Researcher: The surface to cover is a largely helical face of an HTH luxR-type domain-containing protein from Epilithonimonas, with hydrophobic patches among charged and polar side chains. The binder is an 84-residue minibinder.

Target: MIFVLKKIRYTEFKINEVMQDVVLSQDVLSVDSYEEIISLARDNSSEFLFRFKEYYPSFIDKLLEIEPKLKTSELTFCAYLKLNFSTKDIATYTFVTPKAVQNRKNRIRKKLSIDSNIDIYVWFNNIK

Starting binder: SEEEKERIRRVATEAIRGVTSPSEIGRRIIRAVRSTGLSKEAIRDGASVLANVLLAAAASPGSQFESEEAVFELFRLVVRLLVQ

Folding the sequences together gives this model.
Amino acid sequence: MIFVLKKIRYTEFKINEVMQDVVLSQDVLSVDSYEEIISLARDNSSEFLFRFKEYYPSFIDKLLEIEPKLKTSELTFCAYLKLNFSTKDIATYTFVTPKAVQNRKNRIRKKLSIDSNIDIYVWFNNIK
Amino acid sequence: SEEEKERIRRVATEAIRGVTSPSEIGRRIIRAVRSTGLSKEAIRDGASVLANVLLAAAASPGSQFESEEAVFELFRLVVRLLVQ
Repeated sequence: MIFVLKKIRYTEFKINEVMQDVVLSQDVLSVDSYEEIISLARDNSSEFLFRFKEYYPSFIDKLLEIEPKLKTSELTFCAYLKLNFSTKDIATYTFVTPKAVQNRKNRIRKKLSIDSNIDIYVWFNNIK
Repeated sequence: SEEEKERIRRVATEAIRGVTSPSEIGRRIIRAVRSTGLSKEAIRDGASVLANVLLAAAASPGSQFESEEAVFELFRLVVRLLVQ
């Protein structure tokens, strides 16, 4: 009973928070650009990161401010997480096991000093 | 309007039937809502219903959402793209 009521209030709070953030947002990313980026990622295209940088330059610049030694493969992995790709998606599209992807998530957490209590998708979406 | 909200909910729900991948769910919702021809204002007023569509998808068997926080991050991305 109490958990259900707390869940409903939390959900309503989160919805309102997102809707207010979207109204205040000045970011410009077209749907067509998003479709292209998703398609390149799904195809494991060598052009993915270059096109991603075009549409998300602040994201890439901020990551390099945090850790200047991030390699191209590590930036590519962060971009997948920014796009909400699941562990299974990344494994499928890059032809590795889900366990290998989980290991990469752990290594990226350490390299970027991401607190173990923070959801990794939240962390990457808080980079402004 | 409530009719527009129901239209948004219906097209989004149908578009993601059987889909377990968050990135594909997001992509399909964006396509489906755009295909309604609704104005950006109508979408902005009604897009909050998409949160419940996404939460239902995350609760479904085989869901690849890794946390509820990830659901809300996808909700943010989807709404941001739809109302721009």

Modeller: Every structure and ranking here comes from prediction, and none reflects a measured affinity. Each mutant is compared with the parent, the best binder so far.

Researcher: Take p.Ala70Leu/p.Phe72Tyr/p.Glu73Arg. Binder Ala70 rests on target Tyr121, Phe72 on target Thr11 and Lys14, and Glu73 on target Val122 and Asn125.

Modeller: It scores level with the parent, which stays. Leu70 adds target Asn84, while Tyr72 lets go of target Thr11. Arg73 hydrogen-bonds to target Asn125 and the Lys82 backbone, but nears that lysine's positive charge. These effects may cancel.

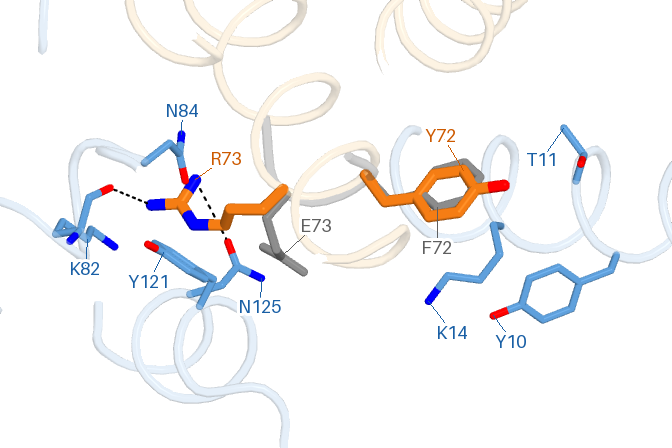
Binder p.Glu73Arg/p.Phe72Tyr near target Lys14, Lys82 and Asn125, with old side chains gray, new ones orange and target residues blue. Here and below, any dashes link polar atoms that lie close in one sampled model; some don't hold up in repeat predictions, and the text doesn't count them.

Researcher: What about p.Gln64Leu/p.Phe72Tyr/p.Arg76Asn? Besides the Phe72 contacts, the binder has Gln64 hydrogen-bonded to target Ser86 and Arg76 salt-bridged to target Asp21.

Modeller: This ranks worse. Leu64 cannot make that hydrogen bond, and Asn76 reduces the salt bridge to a neutral hydrogen bond. Since Tyr72 also appears in a level mutant, I suspect these polar losses.

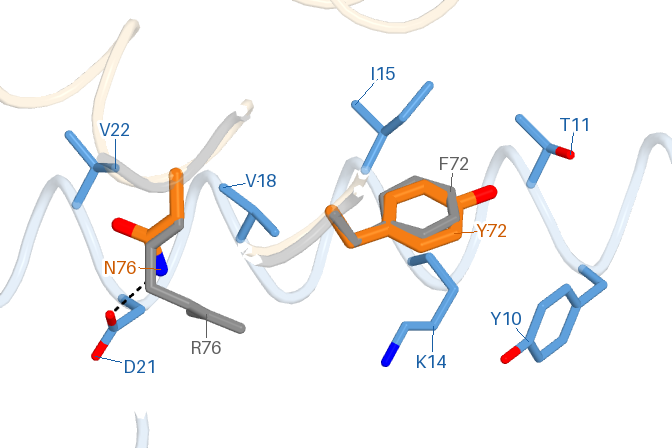
Binder p.Phe72Tyr/p.Arg76Asn beside target Thr11, Lys14, Val18 and Asp21.

Researcher: In p.Ser23Thr/p.Ser67Asp/p.Glu73Gln, binder Ser23 starts hydrogen-bonded to target Asp89, Ser67 to target Asp119, and Glu73 lies against target Val122 and Asn125.

Modeller: A predicted loss. Thr23 keeps its bond and reaches target Ile38, and Gln73 gains hydrogen bonds. Asp67, however, trades its bond for a negative charge beside target Asp119, a plausible source of repulsion.

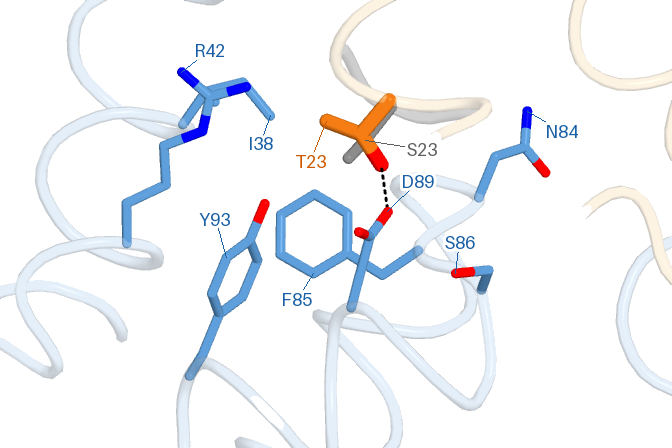
Binder p.Ser23Thr near target Ile38, Phe85 and Asp89.

Researcher: And p.Asn52Ser/p.Glu69Val/p.Phe75Ser? Binder Asn52 grazes target Thr11, Glu69 meets target Asp119 and Val122, and Phe75 nestles among target Ile15, Val18 and Met19.

Modeller: It scores far below the parent. Ser52 stays marginal and Val69 removes a like-charge pairing, but Ser75 hardly reaches the target. Stripping a large ring from that hydrophobic patch probably costs most.

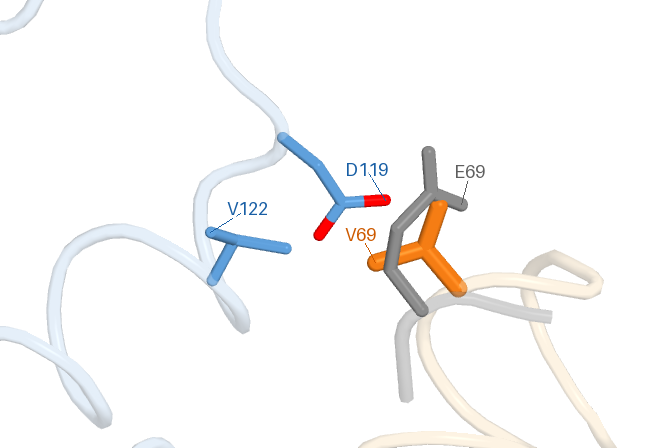
Binder p.Glu69Val beside target Asp119 and Val122.

Researcher: Consider p.Arg34Ile/p.Glu66Trp/p.Ser67Ala. Binder Arg34 touches target Val31, Glu66 hydrogen-bonds to target Thr87 and pairs with Lys105, and Ser67 bonds to target Asp119.

Modeller: The predicted loss is large, and the binder cannot be placed reliably, so its new contacts are unknown. Tryptophan and alanine could not reproduce the loop's polar network, which may be the cause.

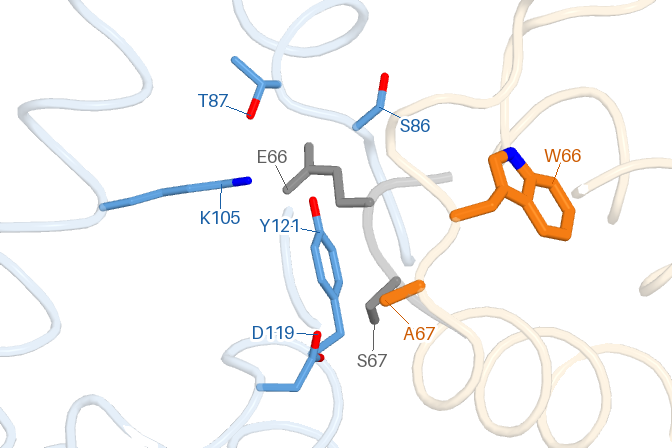
Binder p.Glu66Trp/p.Ser67Ala laid onto the parent's pose, near target Thr87, Lys105 and Asp119.

Researcher: How does p.Leu81Val fare? Binder Leu81, in helix 4, contacts target Leu29 and Tyr34.

Modeller: It ranks better and becomes the parent. Val81 keeps target Tyr34 and exchanges Leu29 for Val31, while binder Leu77 gains target Leu83. The shorter hydrophobic side chain seems to let the helix settle more snugly.

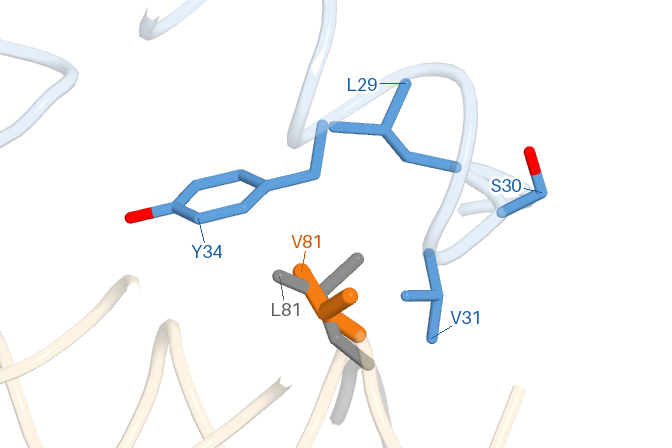
Binder p.Leu81Val among target Leu29, Val31 and Tyr34.

Researcher: Then p.Glu68Met/p.Glu69Asp/p.Glu73Asp. Binder Glu68 pairs with target Lys7, Glu69 adjoins target Asp119 and Val122, and Glu73 spans target Tyr121, Val122 and Asn125.

Modeller: That ranks far worse. Met68 finds no stable partner and Asp69 retains only target Val122. Asp73 hydrogen-bonds to target Asn125 but gives up its other neighbours. The missing salt bridge and shorter reach could both contribute.

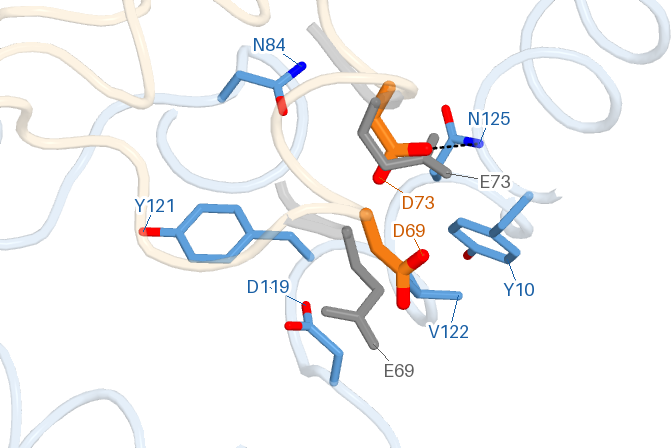
Binder p.Glu73Asp/p.Glu69Asp near target Asp119, Tyr121, Val122 and Asn125.

Researcher: With p.Glu24Gly/p.Phe72Glu/p.Gln84His, binder Glu24 starts paired with target Arg42, Phe72 lies over target Thr11 and Lys14, and Gln84 skims the loop around target Val28.

Modeller: The result is a large predicted loss. Gly24 abandons the salt bridge and His84 remains peripheral. Glu72 pairs with target Lys14 but approaches Glu17, apparently too little compensation for losing both a ring and a charge pair.

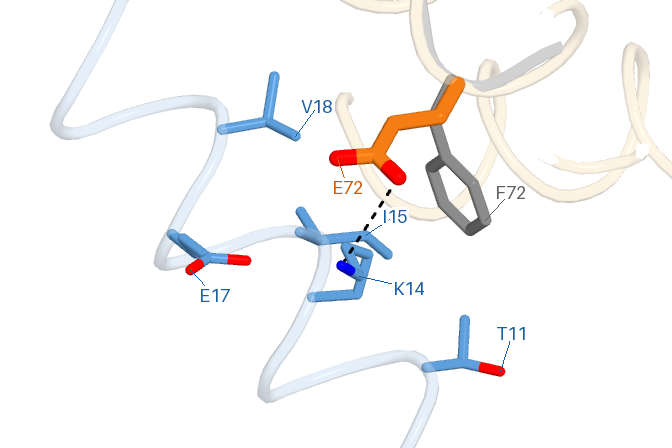
Binder p.Phe72Glu beside target Thr11, Lys14 and Glu17.

Researcher: What of p.Arg34Trp/p.Ala70Tyr/p.Leu77His? Binder Arg34 now meets target Val31 and Asp32, Ala70 target Tyr121, and Leu77 target Tyr34 and Leu83.

Modeller: It scores below the parent. Trp34 keeps only target Val31. Tyr70 bonds to the backbone of target Asn84 and Ser86, and His77 to target Asn125 and the Lys82 backbone. Those bonds may not repay the leucine's lost hydrophobic contacts.

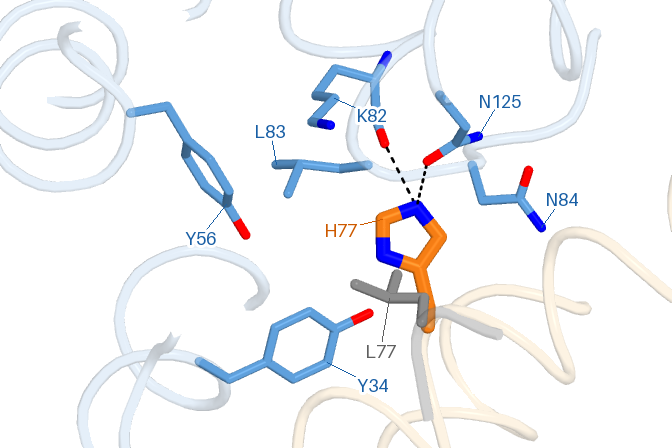
Binder p.Leu77His near target Tyr34, Lys82, Leu83 and Asn125.

Researcher: Next is p.Arg34Lys/p.Arg44Lys/p.Val79Met. Binder Arg34 touches target Val31 and pairs with Asp32, Arg44 brushes target Met19, and Val79 sits against target Met19 and Val22.

Modeller: A predicted gain, and all three carry forward. Lys34 drops the salt bridge, Lys44 stays marginal, Met79 keeps the same partners, and binder Ala47 picks up target Met19. Flexible methionine may fill that patch better, though no replacement is isolated.

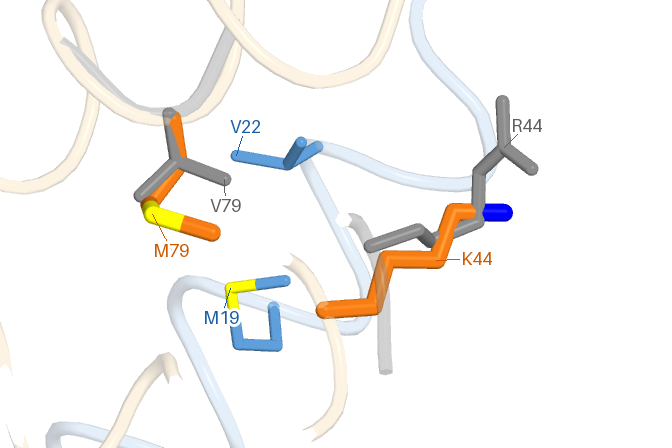
Binder p.Val79Met/p.Arg44Lys near target Met19 and Val22.

Researcher: And p.Ser21Gln/p.Arg31Gln/p.Glu73Gln? Binder Ser21 hydrogen-bonds to target Asp89, Arg31 pairs with target Glu35, and Glu73 contacts target Val122 and Asn125.

Modeller: This one scores far below the parent. Gln21 adds a bond to target Tyr93, Gln73 keeps its neighbours, and Gln31 holds target Glu35 with a hydrogen bond instead of a salt bridge. Lost charge attraction may matter, but the contacts hardly explain so large a drop.

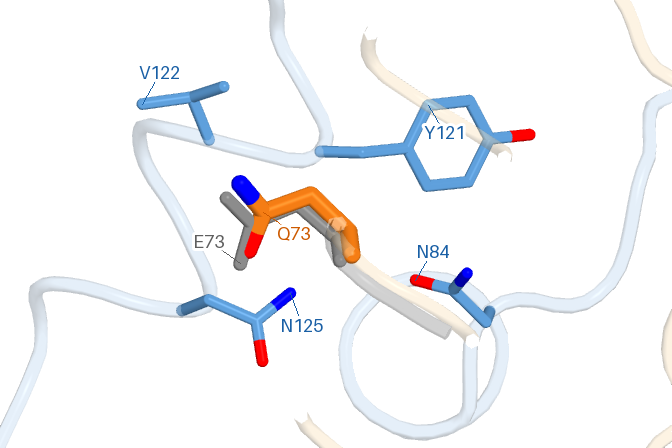
Binder p.Glu73Gln beside target Tyr121, Val122 and Asn125.

Researcher: Take p.Pro22Ser/p.Glu24Ser/p.Arg31Tyr. In binder helix 2, Pro22 leans on target Ser86, Glu24 pairs with target Arg42, and Arg31 with target Glu35.

Modeller: It ranks far worse. Ser22 bonds to target Asp89 and the Asn84 backbone, but Ser24 and Tyr31 only skim their former partners. This helix probably relies on complementary charges.

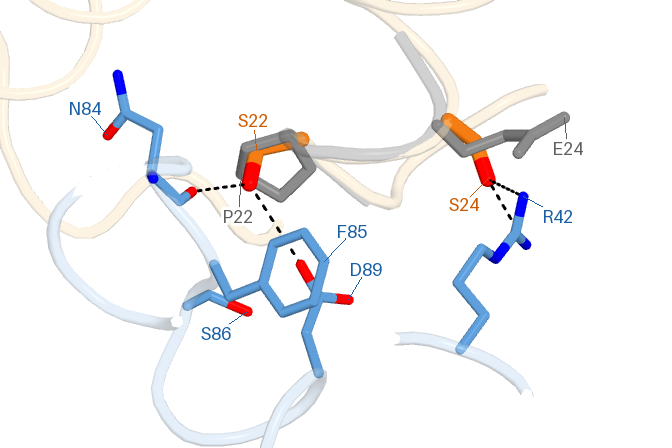
Binder p.Pro22Ser/p.Glu24Ser near target Arg42, Asn84, Ser86 and Asp89.

Researcher: How about p.Ser23Val/p.Glu69Asp/p.Leu74Gln? Binder Ser23 touches target Phe85 and bonds to Asp89, Glu69 adjoins target Asp119 and Val122, and Leu74 rests on target Asn84.

Modeller: It scores above the parent and replaces it. Val23 gives up the hydrogen bond but contacts both target Ile38 and Phe85. Gln74 hydrogen-bonds to target Asn84, and Asp69 keeps the same neighbours. Matching hydrophobe to hydrophobe and amide to amide may explain it, though the credit cannot be divided.

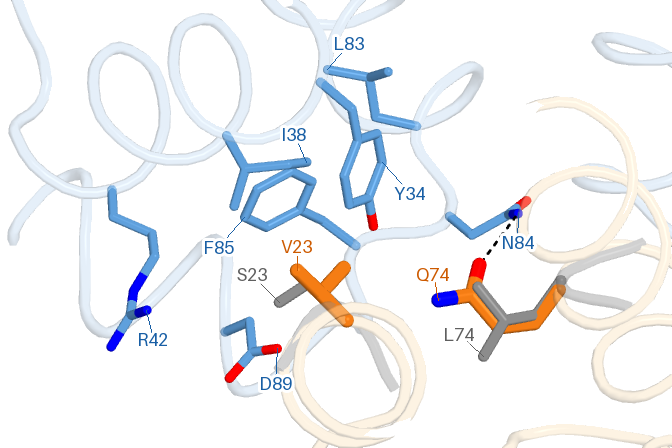
Binder p.Ser23Val/p.Leu74Gln near target Ile38, Asn84 and Phe85.

Researcher: Consider p.Ile30Leu/p.Arg76Met/p.Val81Asp. Binder Ile30 and Val81 both contact target Val31 and Tyr34, while Arg76 lies along target Val18 and pairs with Asp21.

Modeller: There is a large predicted loss. Leu30 and Asp81 both lose target Val31, and Met76 forfeits the salt bridge. A carboxylate in this hydrophobic patch is likely costly too, since it must shed water.

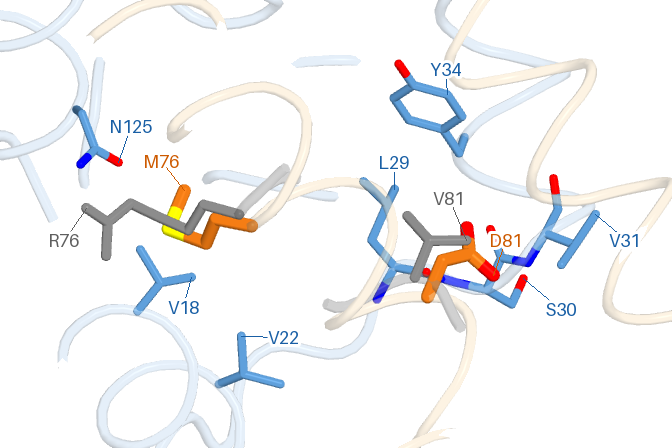
Binder p.Val81Asp/p.Arg76Met near target Val18, Val31 and Tyr34.

Researcher: What about p.Ser21Asn/p.Arg27Lys/p.Arg80Ala? Binder Ser21 bonds to target Asp89, Arg27 contacts target Tyr34 and Ile38 and pairs with Glu35, and Arg80 pairs with target Asp21.

Modeller: The ranking is essentially unchanged, so the parent stays. Asn21 keeps the bond, but Lys27 and Ala80 lose their salt bridges. Binder Arg31 gains one with target Asp32, and removing Arg80 relieves a like charge near target Lys82, which may compensate.

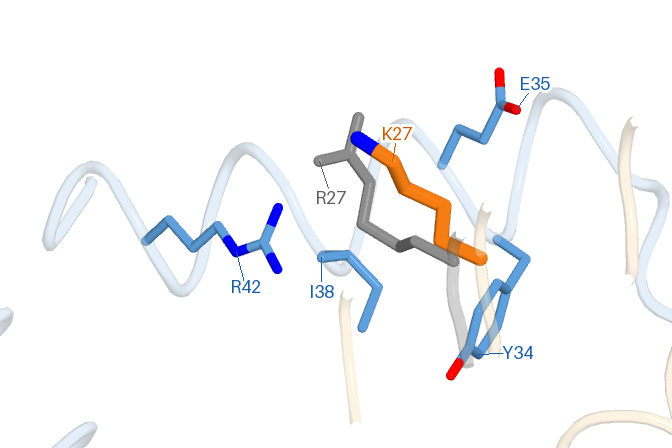
Binder p.Arg27Lys among target Tyr34, Glu35, Ile38 and Arg42.

Researcher: Then p.Ala47Pro/p.Glu73Asp/p.Gln74Asn. Binder Ala47 touches target Met19, Glu73 spans target Tyr121, Val122 and Asn125, and Gln74 bonds to target Asn84.

Modeller: It falls far below the parent in score. Pro47 adds target Ile15 but could strain helix 3. Asp73 forms hydrogen bonds yet loses target Tyr121, and Asn74 loses its bond. Both shortened side chains may lack the necessary reach.

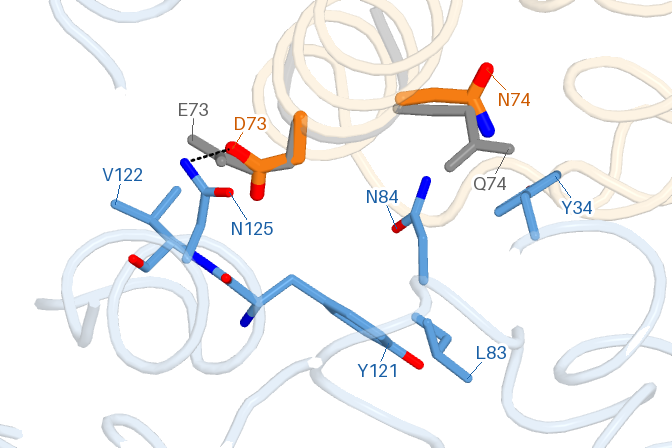
Binder p.Glu73Asp/p.Gln74Asn near target Asn84, Tyr121, Val122 and Asn125.

Researcher: And p.Lys34Asn? Binder Lys34 lies against target Val31.

Modeller: It scores about the same, and the parent stays. Asn34 keeps that contact, suggesting that a positive charge is dispensable here.

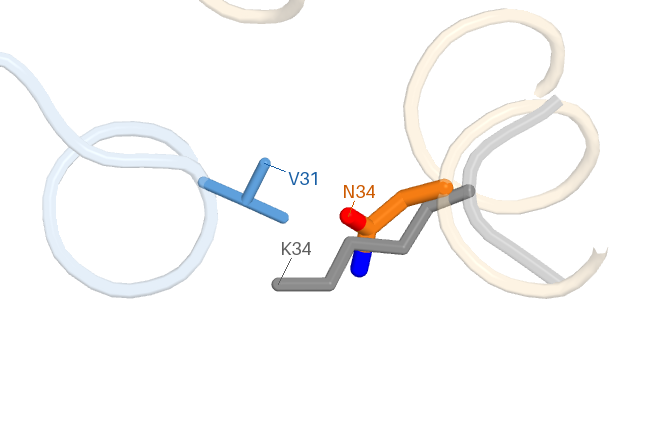
Binder p.Lys34Asn beside target Val31.

Researcher: Which design is best overall?

Modeller: The one carrying p.Ser23Val/p.Arg34Lys/p.Arg44Lys/p.Glu69Asp/p.Leu74Gln/p.Val79Met/p.Leu81Val. It ranks far better than the start, with a confidently predicted interface.

Final binder: SEEEKERIRRVATEAIRGVTSPVEIGRRIIRAVKSTGLSKEAIKDGASVLANVLLAAAASPGSQFESEDAVFEQFRLVMRVLVQ

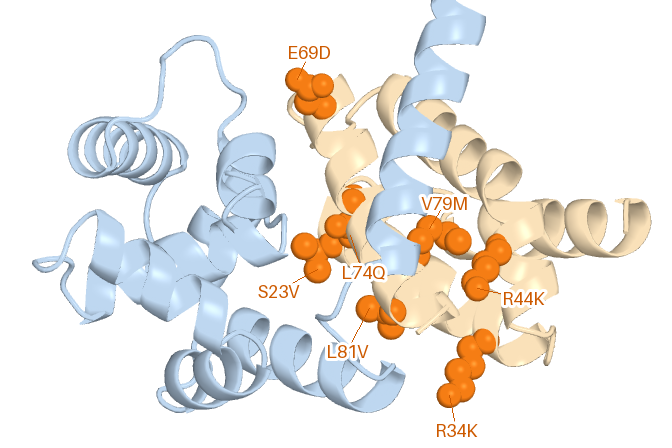
The whole final complex, with the target pale blue, the binder pale orange and side chains that differ from the start as orange spheres.

Researcher: So what does this target want from a binder?

Modeller: The predictions favor hydrophobic side chains that fit its patches: binder Phe75 and Met79 over target Ile15, Val18, Met19 and Val22; binder Ile30, Leu77 and Val81 around target Tyr34; and binder Val23 against target Ile38 and Phe85. They also favor a ring at binder position 72, and long polar side chains at 73 and 74, near target Asn125 and Asn84.

Around these, they favor complementary charges: binder Glu24, Arg31, Glu66, Glu68 and Arg76 opposite target Arg42, Glu35, Lys105, Lys7 and Asp21, respectively. Mutants score lower when they break those pairs, put polar residues at binder positions 75, 77 or 81, or place an acid at 67. Most of this rests on combined replacements; only the predicted gain from p.Leu81Val and the tolerance of p.Lys34Asn are isolated.